Nanobody substitutions against a LytTr domain

The target is a LytTr DNA-binding domain protein from Prevotellaceae.

Target sequence: MENKLCFSVYGELYVVDLDRMLYFEADDHYTHVYYSSGTHFMIPFGLAKVEAALSNKGRAGDAFLRLGRKYIVNIRRVFHVNAVKQVAVLADDHGTNYTLRLPKPVLRMLMEDISGKPQITTTQS

Starting nanobody, numbered sequentially along its chain: QLQLVESGGGLVQAGGSMRLSCAASRNLFGMILGWHRQAPGKQRELVAKIFSTNERYADSVKGRFTISRDNTKNTVYLQMNSLKVEDTAVYYCAAVDLFIAERYWGQGTQVTVSS

Backbone model:
């Protein structure tokens, strides 16, 4: 399955469709999977195992960035970033927004590299 | 912690090609990766950057240099073609880890382009 992550554990197979991904969220030994359809489910594998699997997917895996300690995000789904408010916002296919809380330094670095130019210069709000 | 080690530098004649490698001590997934350079008497400048599926280049190297990565080898590359004397510099590998908002640098590798 070219655009799918597959995880096998004793008699079970978990299949995650990368074409449907919004983001992954860490929850101790589990990972929350959020799809662009609004579907949410959990897999019994930590974010580190998801990361390892994505690193082997070539271009399909490269669409994802690790953001802070809790998230792996499909960067194509990021709608809005606000370092002052410490949020990144993704939207699903139905227009529902998902607000992720992230440290300012993470968001400032993300903003600089997405735009290709520094977004935060000397201007204060 | 992340360690970055550059290799592949050396002496090359103008018009030649050279490929730099940057070996990482661990997986580079989800990081922003880049090459910078510092010529004598100048400030360090961005040469090429890769984040997600996007690549960006300094205007002075567009069409001549290509950045790439191999996640299975924890390695970042810089292919340099049509080299000019003004490309002479110490080249540094860089990685940005958005997990903890940290930037890592290699020790650098010298590239010298002779006429």
């Amino acid at each position: 399955m070219e655009n799918k992550l597959c995880f096998s554990v004793y008699g079970e197979l978990y299949v995650v469709d990368l074409d449907r991904m919004l983001y992954f969220e860490a929850d101790d030994h589990y990972t929350h999977v959020y799809y662009s359809s609004g579907t949410h489910f959990m897999i019994p594998f930590g974010l580190a195992k998801v990361e390892a699997a994505l690193s082997n997917k070539g271009r399909a895996g490269d669409a994802f960035l690790r953001l802070g300690r809790k998230y792996i995000v499909n960067i194509r789904r990021v709608f809005h970033v606000n370092a002052v408010k410490q949020v990144a916002v993704l939207a699903d296919d139905h227009g529902t927004n998902y607000t992720l809380r992230l440290p300012k330094p993470v968001l400032r670095m993300l903003m600089e590299d997405i735009s290709g130019k520094p977004q935060i210069t000397t201007t204060q709000s | 912690q992340l360690q970055l080690v550059e290799s592949g530098g050396g002496l090359v004649q103008a018009g030649g090609s050279m490929r730099l490698s940057c070996a990482a001590s661990r997986n580079l997934f989800g990081m922003i990766l880049g090459w910078h350079r510092q010529a004598p008497g100048k400030q360090r400048e961005l040469v090429a950057k890769i984040f997600s599926t996007n690549e960006r280049y300094a205007d002075s190297v567009k069409g001549r240099f290509t950045i790439s990565r191999d996640n299975t080898k924890n390695t970042v590359y810089l292919q340099m073609n049509s080299l000019k004397v003004e490309d002479t510099a110490v080249y540094y590998c860089a990685a940005v880890d958005l997990f903890i908002a940290e930037r890592y640098w290699g020790q650098g590798t010298q590239v010298t382009v002779s006429s």

Every structure and binding outcome described here is a computational prediction, not a measurement.

1. Problem: The binder's I32, in CDR1, rests against target D113. What does I32K do? Solution: It is expected to reduce affinity, so the starting design stays. The mutant has no reliable pose, leaving it unclear why lysine fails beside an acidic residue.

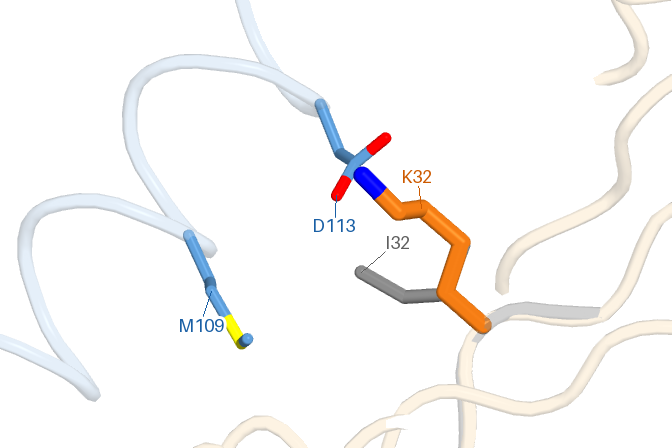
I32K laid onto the earlier design's pose, with the old side chain gray, the new one orange, and target M109 and D113 blue. Dashes in these pictures mark polar contacts in a single prediction; the text counts only contacts that most of the models share.

2. Problem: V96, in the binder's CDR3, touches target M109. How does V96I fare? Solution: Reduced affinity is expected, and valine stays. Isoleucine adds just one carbon, but the complex is too uncertain to show why that matters.

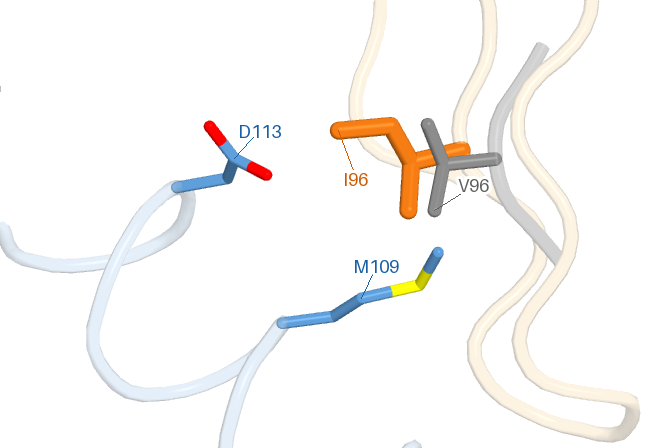
V96I with target M109 and D113.

3. Problem: Binder A101, in CDR3, lies against target P105 and V106. What follows from A101W? Solution: This mutant is expected to reduce affinity and is dropped. No dependable pose emerges, though tryptophan may be too bulky to sit against this helix.

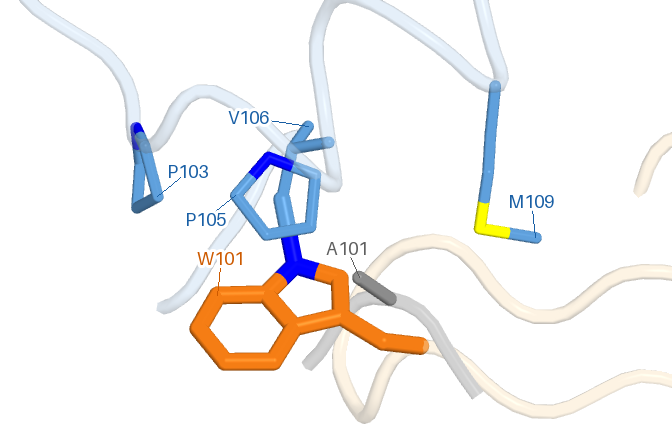
A101W with target P103, P105, V106 and M109.

4. Problem: The binder's F51, in CDR2, contacts target I114. What is the effect of F51I? Solution: The substitution is expected to enhance affinity and is carried forward. Isoleucine still meets I114, while binder R56 loses a hydrogen bond to the target's S115 backbone. A smaller hydrophobic side chain may fit more comfortably here.

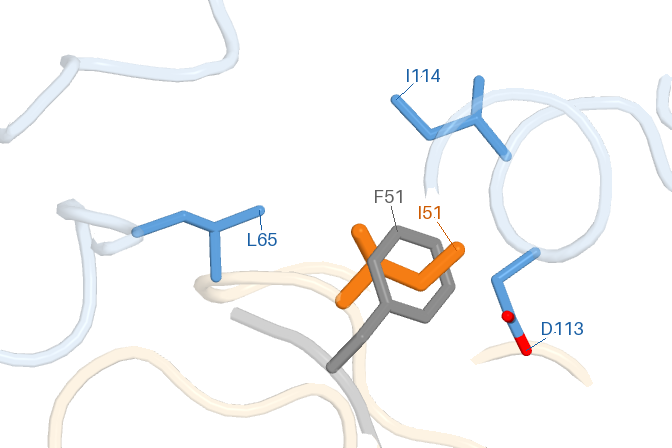
F51I with target L65, D113 and I114.

5. Problem: F99, in the binder's CDR3, lies along target R66, G68 and R69. What happens with F99R? Solution: It is expected to enhance affinity greatly and joins F51I in the best design so far. Arginine touches the same residues despite their nearby positive charges, and binder S52 loses contact with target I75. These contacts do not explain the gain; perhaps phenylalanine suits this polar loop poorly.

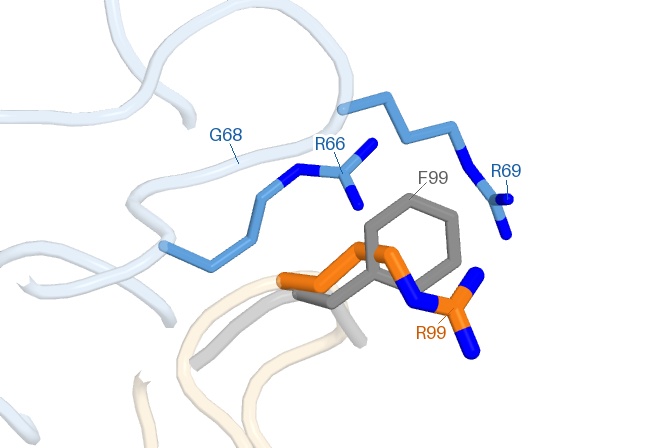
F99R with target R66, G68 and R69.

6. Problem: Binder E102, in CDR3, only grazes target M109. Does E102Q matter? Solution: Affinity is expected to stay about the same, and the substitution is not kept. Glutamine remains peripheral, while binder T53 gains contact with target R59. The negative charge seems dispensable.

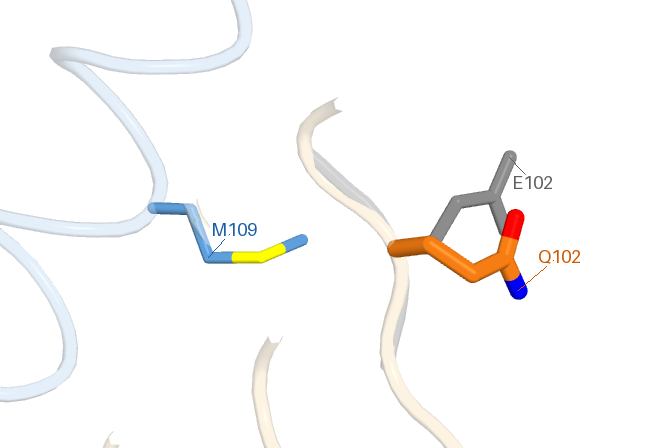
E102Q with target M109.

7. Problem: What if E102K reverses the charge of that same binder residue, on the fringe of target M109? Solution: Little change in affinity is expected, so glutamate stays. Lysine also just brushes M109, and binder T53 again reaches target R59. This position probably lies too far out for charge to count.

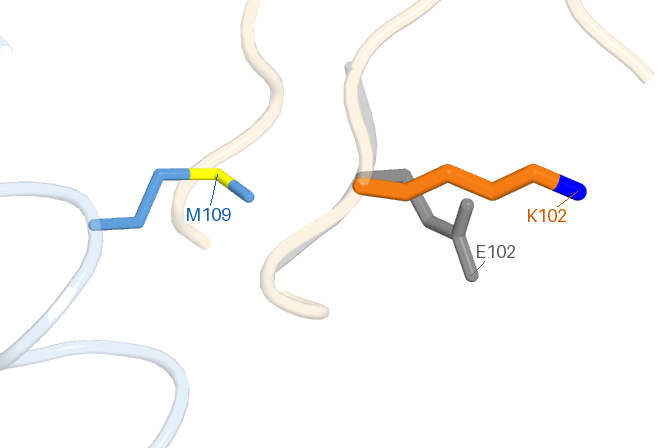
E102K with target M109.

8. Problem: The binder's G30, in CDR1, shares a backbone hydrogen bond with target R66. How does G30A compare? Solution: It is expected to reduce affinity and is set aside. Alanine touches target L65 and R66, but the hydrogen bond disappears. Binder F29 trades target I72 for G61, and binder T53 gains target R59 and R76. Even a methyl group seems to displace the loop.

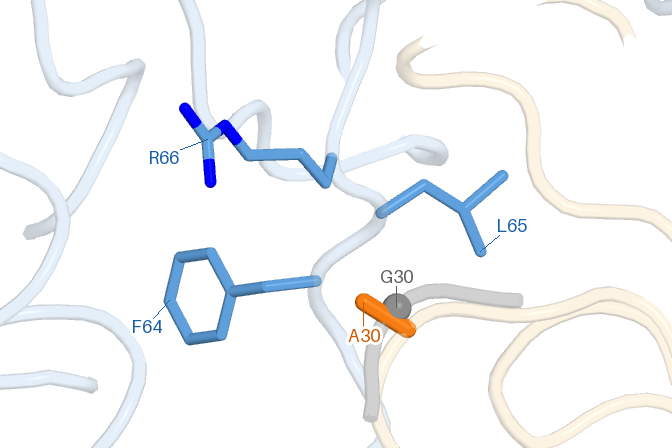
G30A with target F64, L65 and R66.

9. Problem: Binder R99, in CDR3, now meets target R66, G68 and R69. What does R99A do? Solution: It is expected to leave affinity roughly unchanged, and arginine stays. Alanine touches only R66 and avoids the like charges. The earlier gain therefore probably came from removing phenylalanine more than from adding arginine.

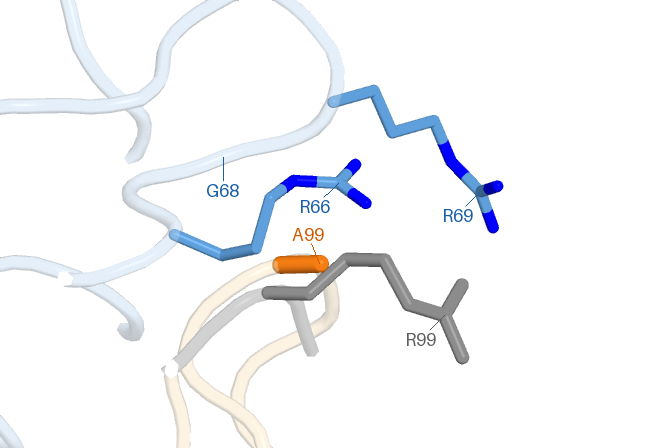
R99A with target R66, G68 and R69.

10. Problem: M31, in the binder's CDR1, makes only glancing contact with target L65. What comes of M31I? Solution: Sharply reduced affinity is expected, so methionine remains. Isoleucine has no lasting target contact, and binder G30 loses its backbone bond to target R66, although binder T53 and R56 gain hydrogen bonds to target R76 and S115, respectively. Methionine may support the loop's shape.

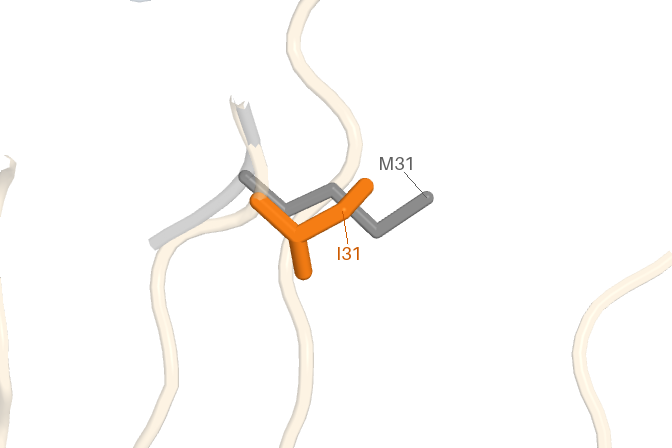
M31I, with no target residue near enough to draw.

11. Problem: Binder L98, in CDR3, nestles against target L67, M109 and L110 and shares a backbone hydrogen bond with G68. How does L98D fare? Solution: The substitution is expected to reduce affinity greatly and is discarded. Aspartate keeps L67 and the backbone bond but loses M109 and L110. Placing an acid in this hydrophobic patch, near target D113, likely adds repulsion to the lost packing.

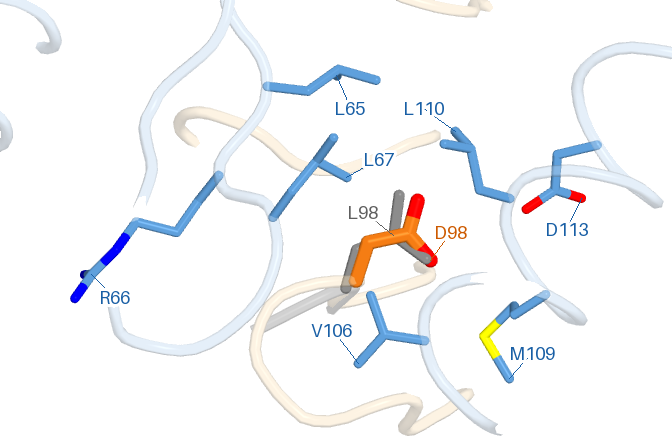
L98D with target residues including L67, M109, L110 and D113.

12. Problem: The binder's R56, in CDR2, touches target I114 and hydrogen-bonds to its backbone. What is the effect of R56S? Solution: No appreciable change in affinity is expected, and arginine is retained. Serine merely skims target G116, while target R59 gains contact with binder T53 and a salt bridge with binder E55. These may offset the loss, or R56 may contribute little.

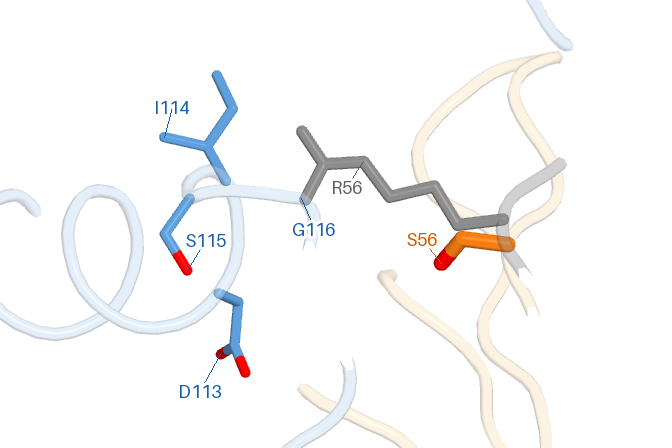
R56S with target D113, I114, S115 and G116.

13. Problem: Binder G30 still has its backbone bond to target R66. What happens with G30V? Solution: This mutant is expected to reduce affinity severely, so glycine stays. Valine meets target E51, L65 and R66 without that bond, and binder F29 again exchanges target I72 for G61. The penalty grows from alanine to valine, suggesting a lack of room.

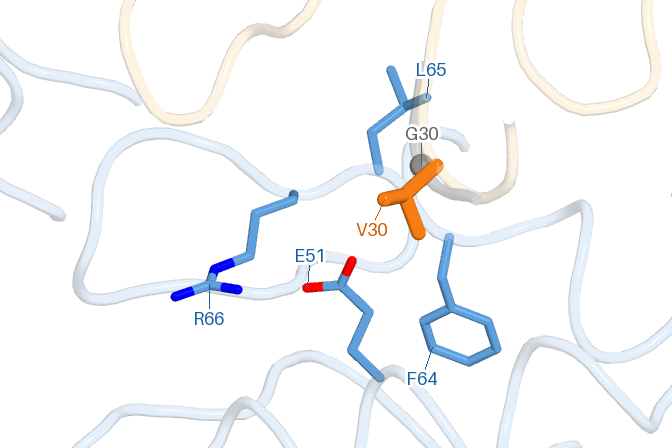
G30V with target E51, F64, L65 and R66.

14. Problem: In the binder's CDR1, F29 contacts target E51, L54, S55, F64 and I72, while I32 contacts target L65 and D113. What do F29H and I32V do together? Solution: The pair is expected to reduce affinity and is not kept. Histidine hydrogen-bonds to the target's G61 backbone but loses F64 and I72, and valine loses L65. Binder G30 loses its backbone bond, though binder I51 and T53 gain contacts. Poorer hydrophobic packing is plausible, but neither substitution can be blamed alone.

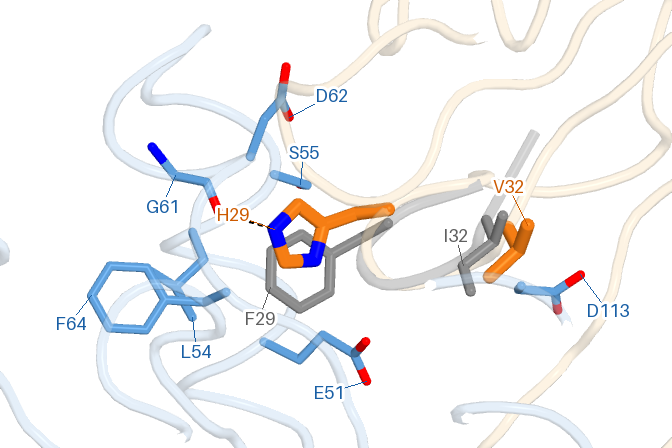
F29H and I32V with target residues including E51, L54, S55, G61, F64 and D113.

15. Problem: Binder A101 sits against target P105 and V106. How does A101R compare? Solution: A large reduction in affinity is expected, and alanine remains. The mutant cannot be placed with confidence, but this result and the tryptophan one suggest that large side chains do not fit.

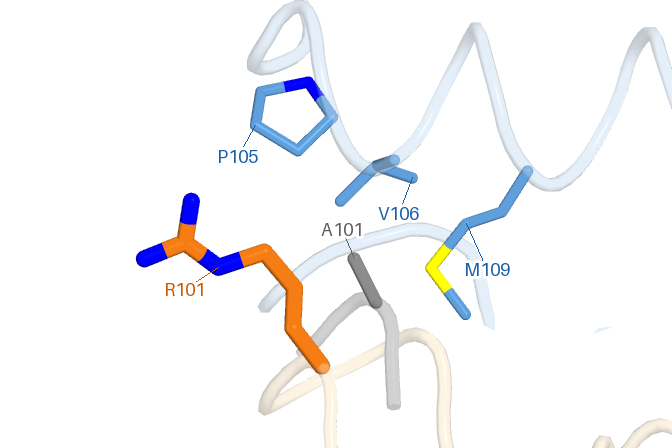
A101R with target P105, V106 and M109.

16. Problem: S52, in the binder's CDR2, touches target A63 and hydrogen-bonds to the backbone of D62 and A63. What follows from S52R? Solution: It is expected to reduce affinity and is dropped. Arginine bonds instead to the backbone of target G61 and F64. Despite some new contacts nearby, binder F29 loses target L54 and I72, and binder G30 loses its backbone bond. The long side chain may push CDR1 out of place.

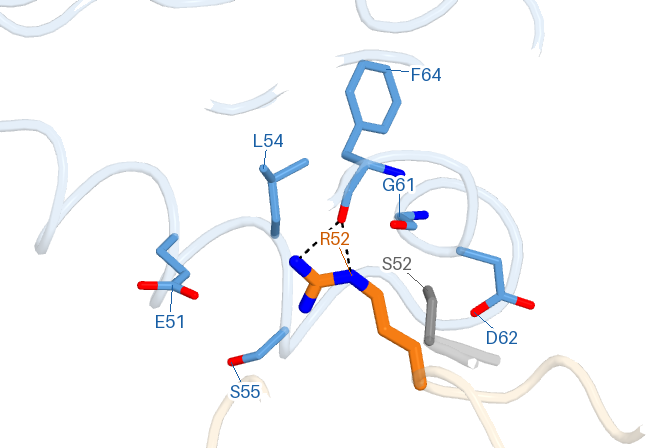
S52R, with the old binder laid onto the new pose, beside target E51, L54, S55, G61, D62 and F64.

17. Problem: Binder K49, in CDR2, forms a salt bridge with target D113 and hydrogen-bonds to its backbone. What does K49H do? Solution: It is expected to reduce affinity steeply, so lysine stays. There is no trustworthy pose, but the shorter, mostly neutral histidine probably cannot replace that charge pair.

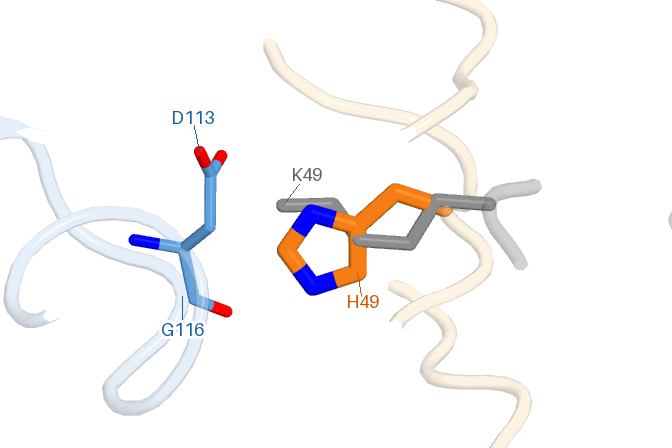
K49H with target D113 and G116.

18. Problem: Binder S52 bonds to the backbone of target D62 and A63, and binder V96 touches target M109. How do S52G and V96K fare together? Solution: They are expected to enhance affinity, and both are kept. Glycine lightly brushes target D62, A63, L65 and I75, while lysine retains M109 and forms salt bridges with target E112 and D113. Binder K49 and I51 gain packing against D113, whereas binder R103 loses its bridge to it and binder R56 leaves target I114. Lysine plausibly suits this acidic helix, but neither substitution was tried alone.

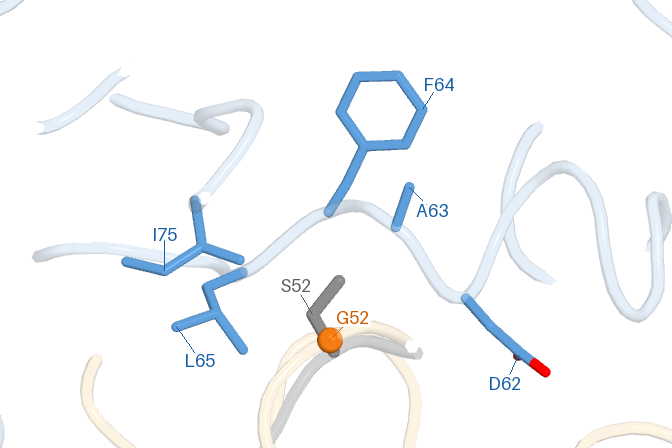
S52G with target D62, A63, F64, L65 and I75.

The best design overall carries F51I, S52G, V96K and F99R, which together are expected to enhance affinity greatly over the start.

Final sequence: QLQLVESGGGLVQAGGSMRLSCAASRNLFGMILGWHRQAPGKQRELVAKIIGTNERYADSVKGRFTISRDNTKNTVYLQMNSLKVEDTAVYYCAAKDLRIAERYWGQGTQVTVSS

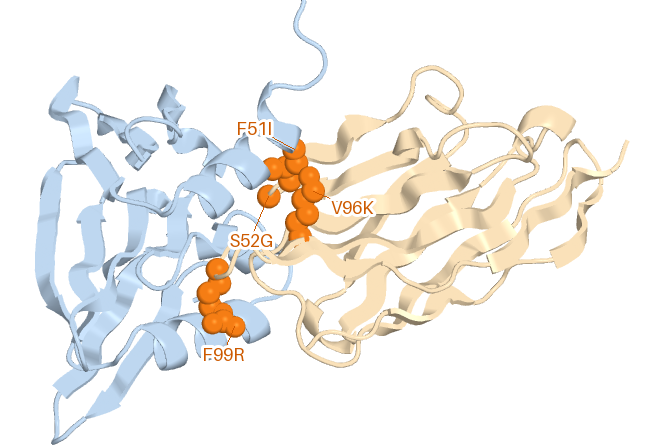
The final complex, with the target pale blue, the binder pale orange, and side chains that differ from the start as orange spheres.

The predictions favor a binder that brings positive charge to the target's acidic helix: K49 facing target D113, and K96, tested only alongside G52, facing E112 and D113. They also favor hydrophobic anchors, with binder L98 against target L67, M109 and L110, and probably binder F29 against target L54, F64 and I72. The binder's framework residues R69 and N71 hold target D62 in the model, though neither was varied.

Elsewhere on the binder, the predictions favor G30 and M31, which appear to preserve the backbone bond to target R66, along with isoleucine at 32 and 51 and small residues at 52 and 101. Arginine and alanine serve about equally at 99, and positions 56 and 102 tolerate the substitutions tried. The predictions argue against added bulk at 30, 52 or 101, phenylalanine at 51 or 99, isoleucine at 31 or 96, lysine at 32, histidine at 49 and aspartate at 98.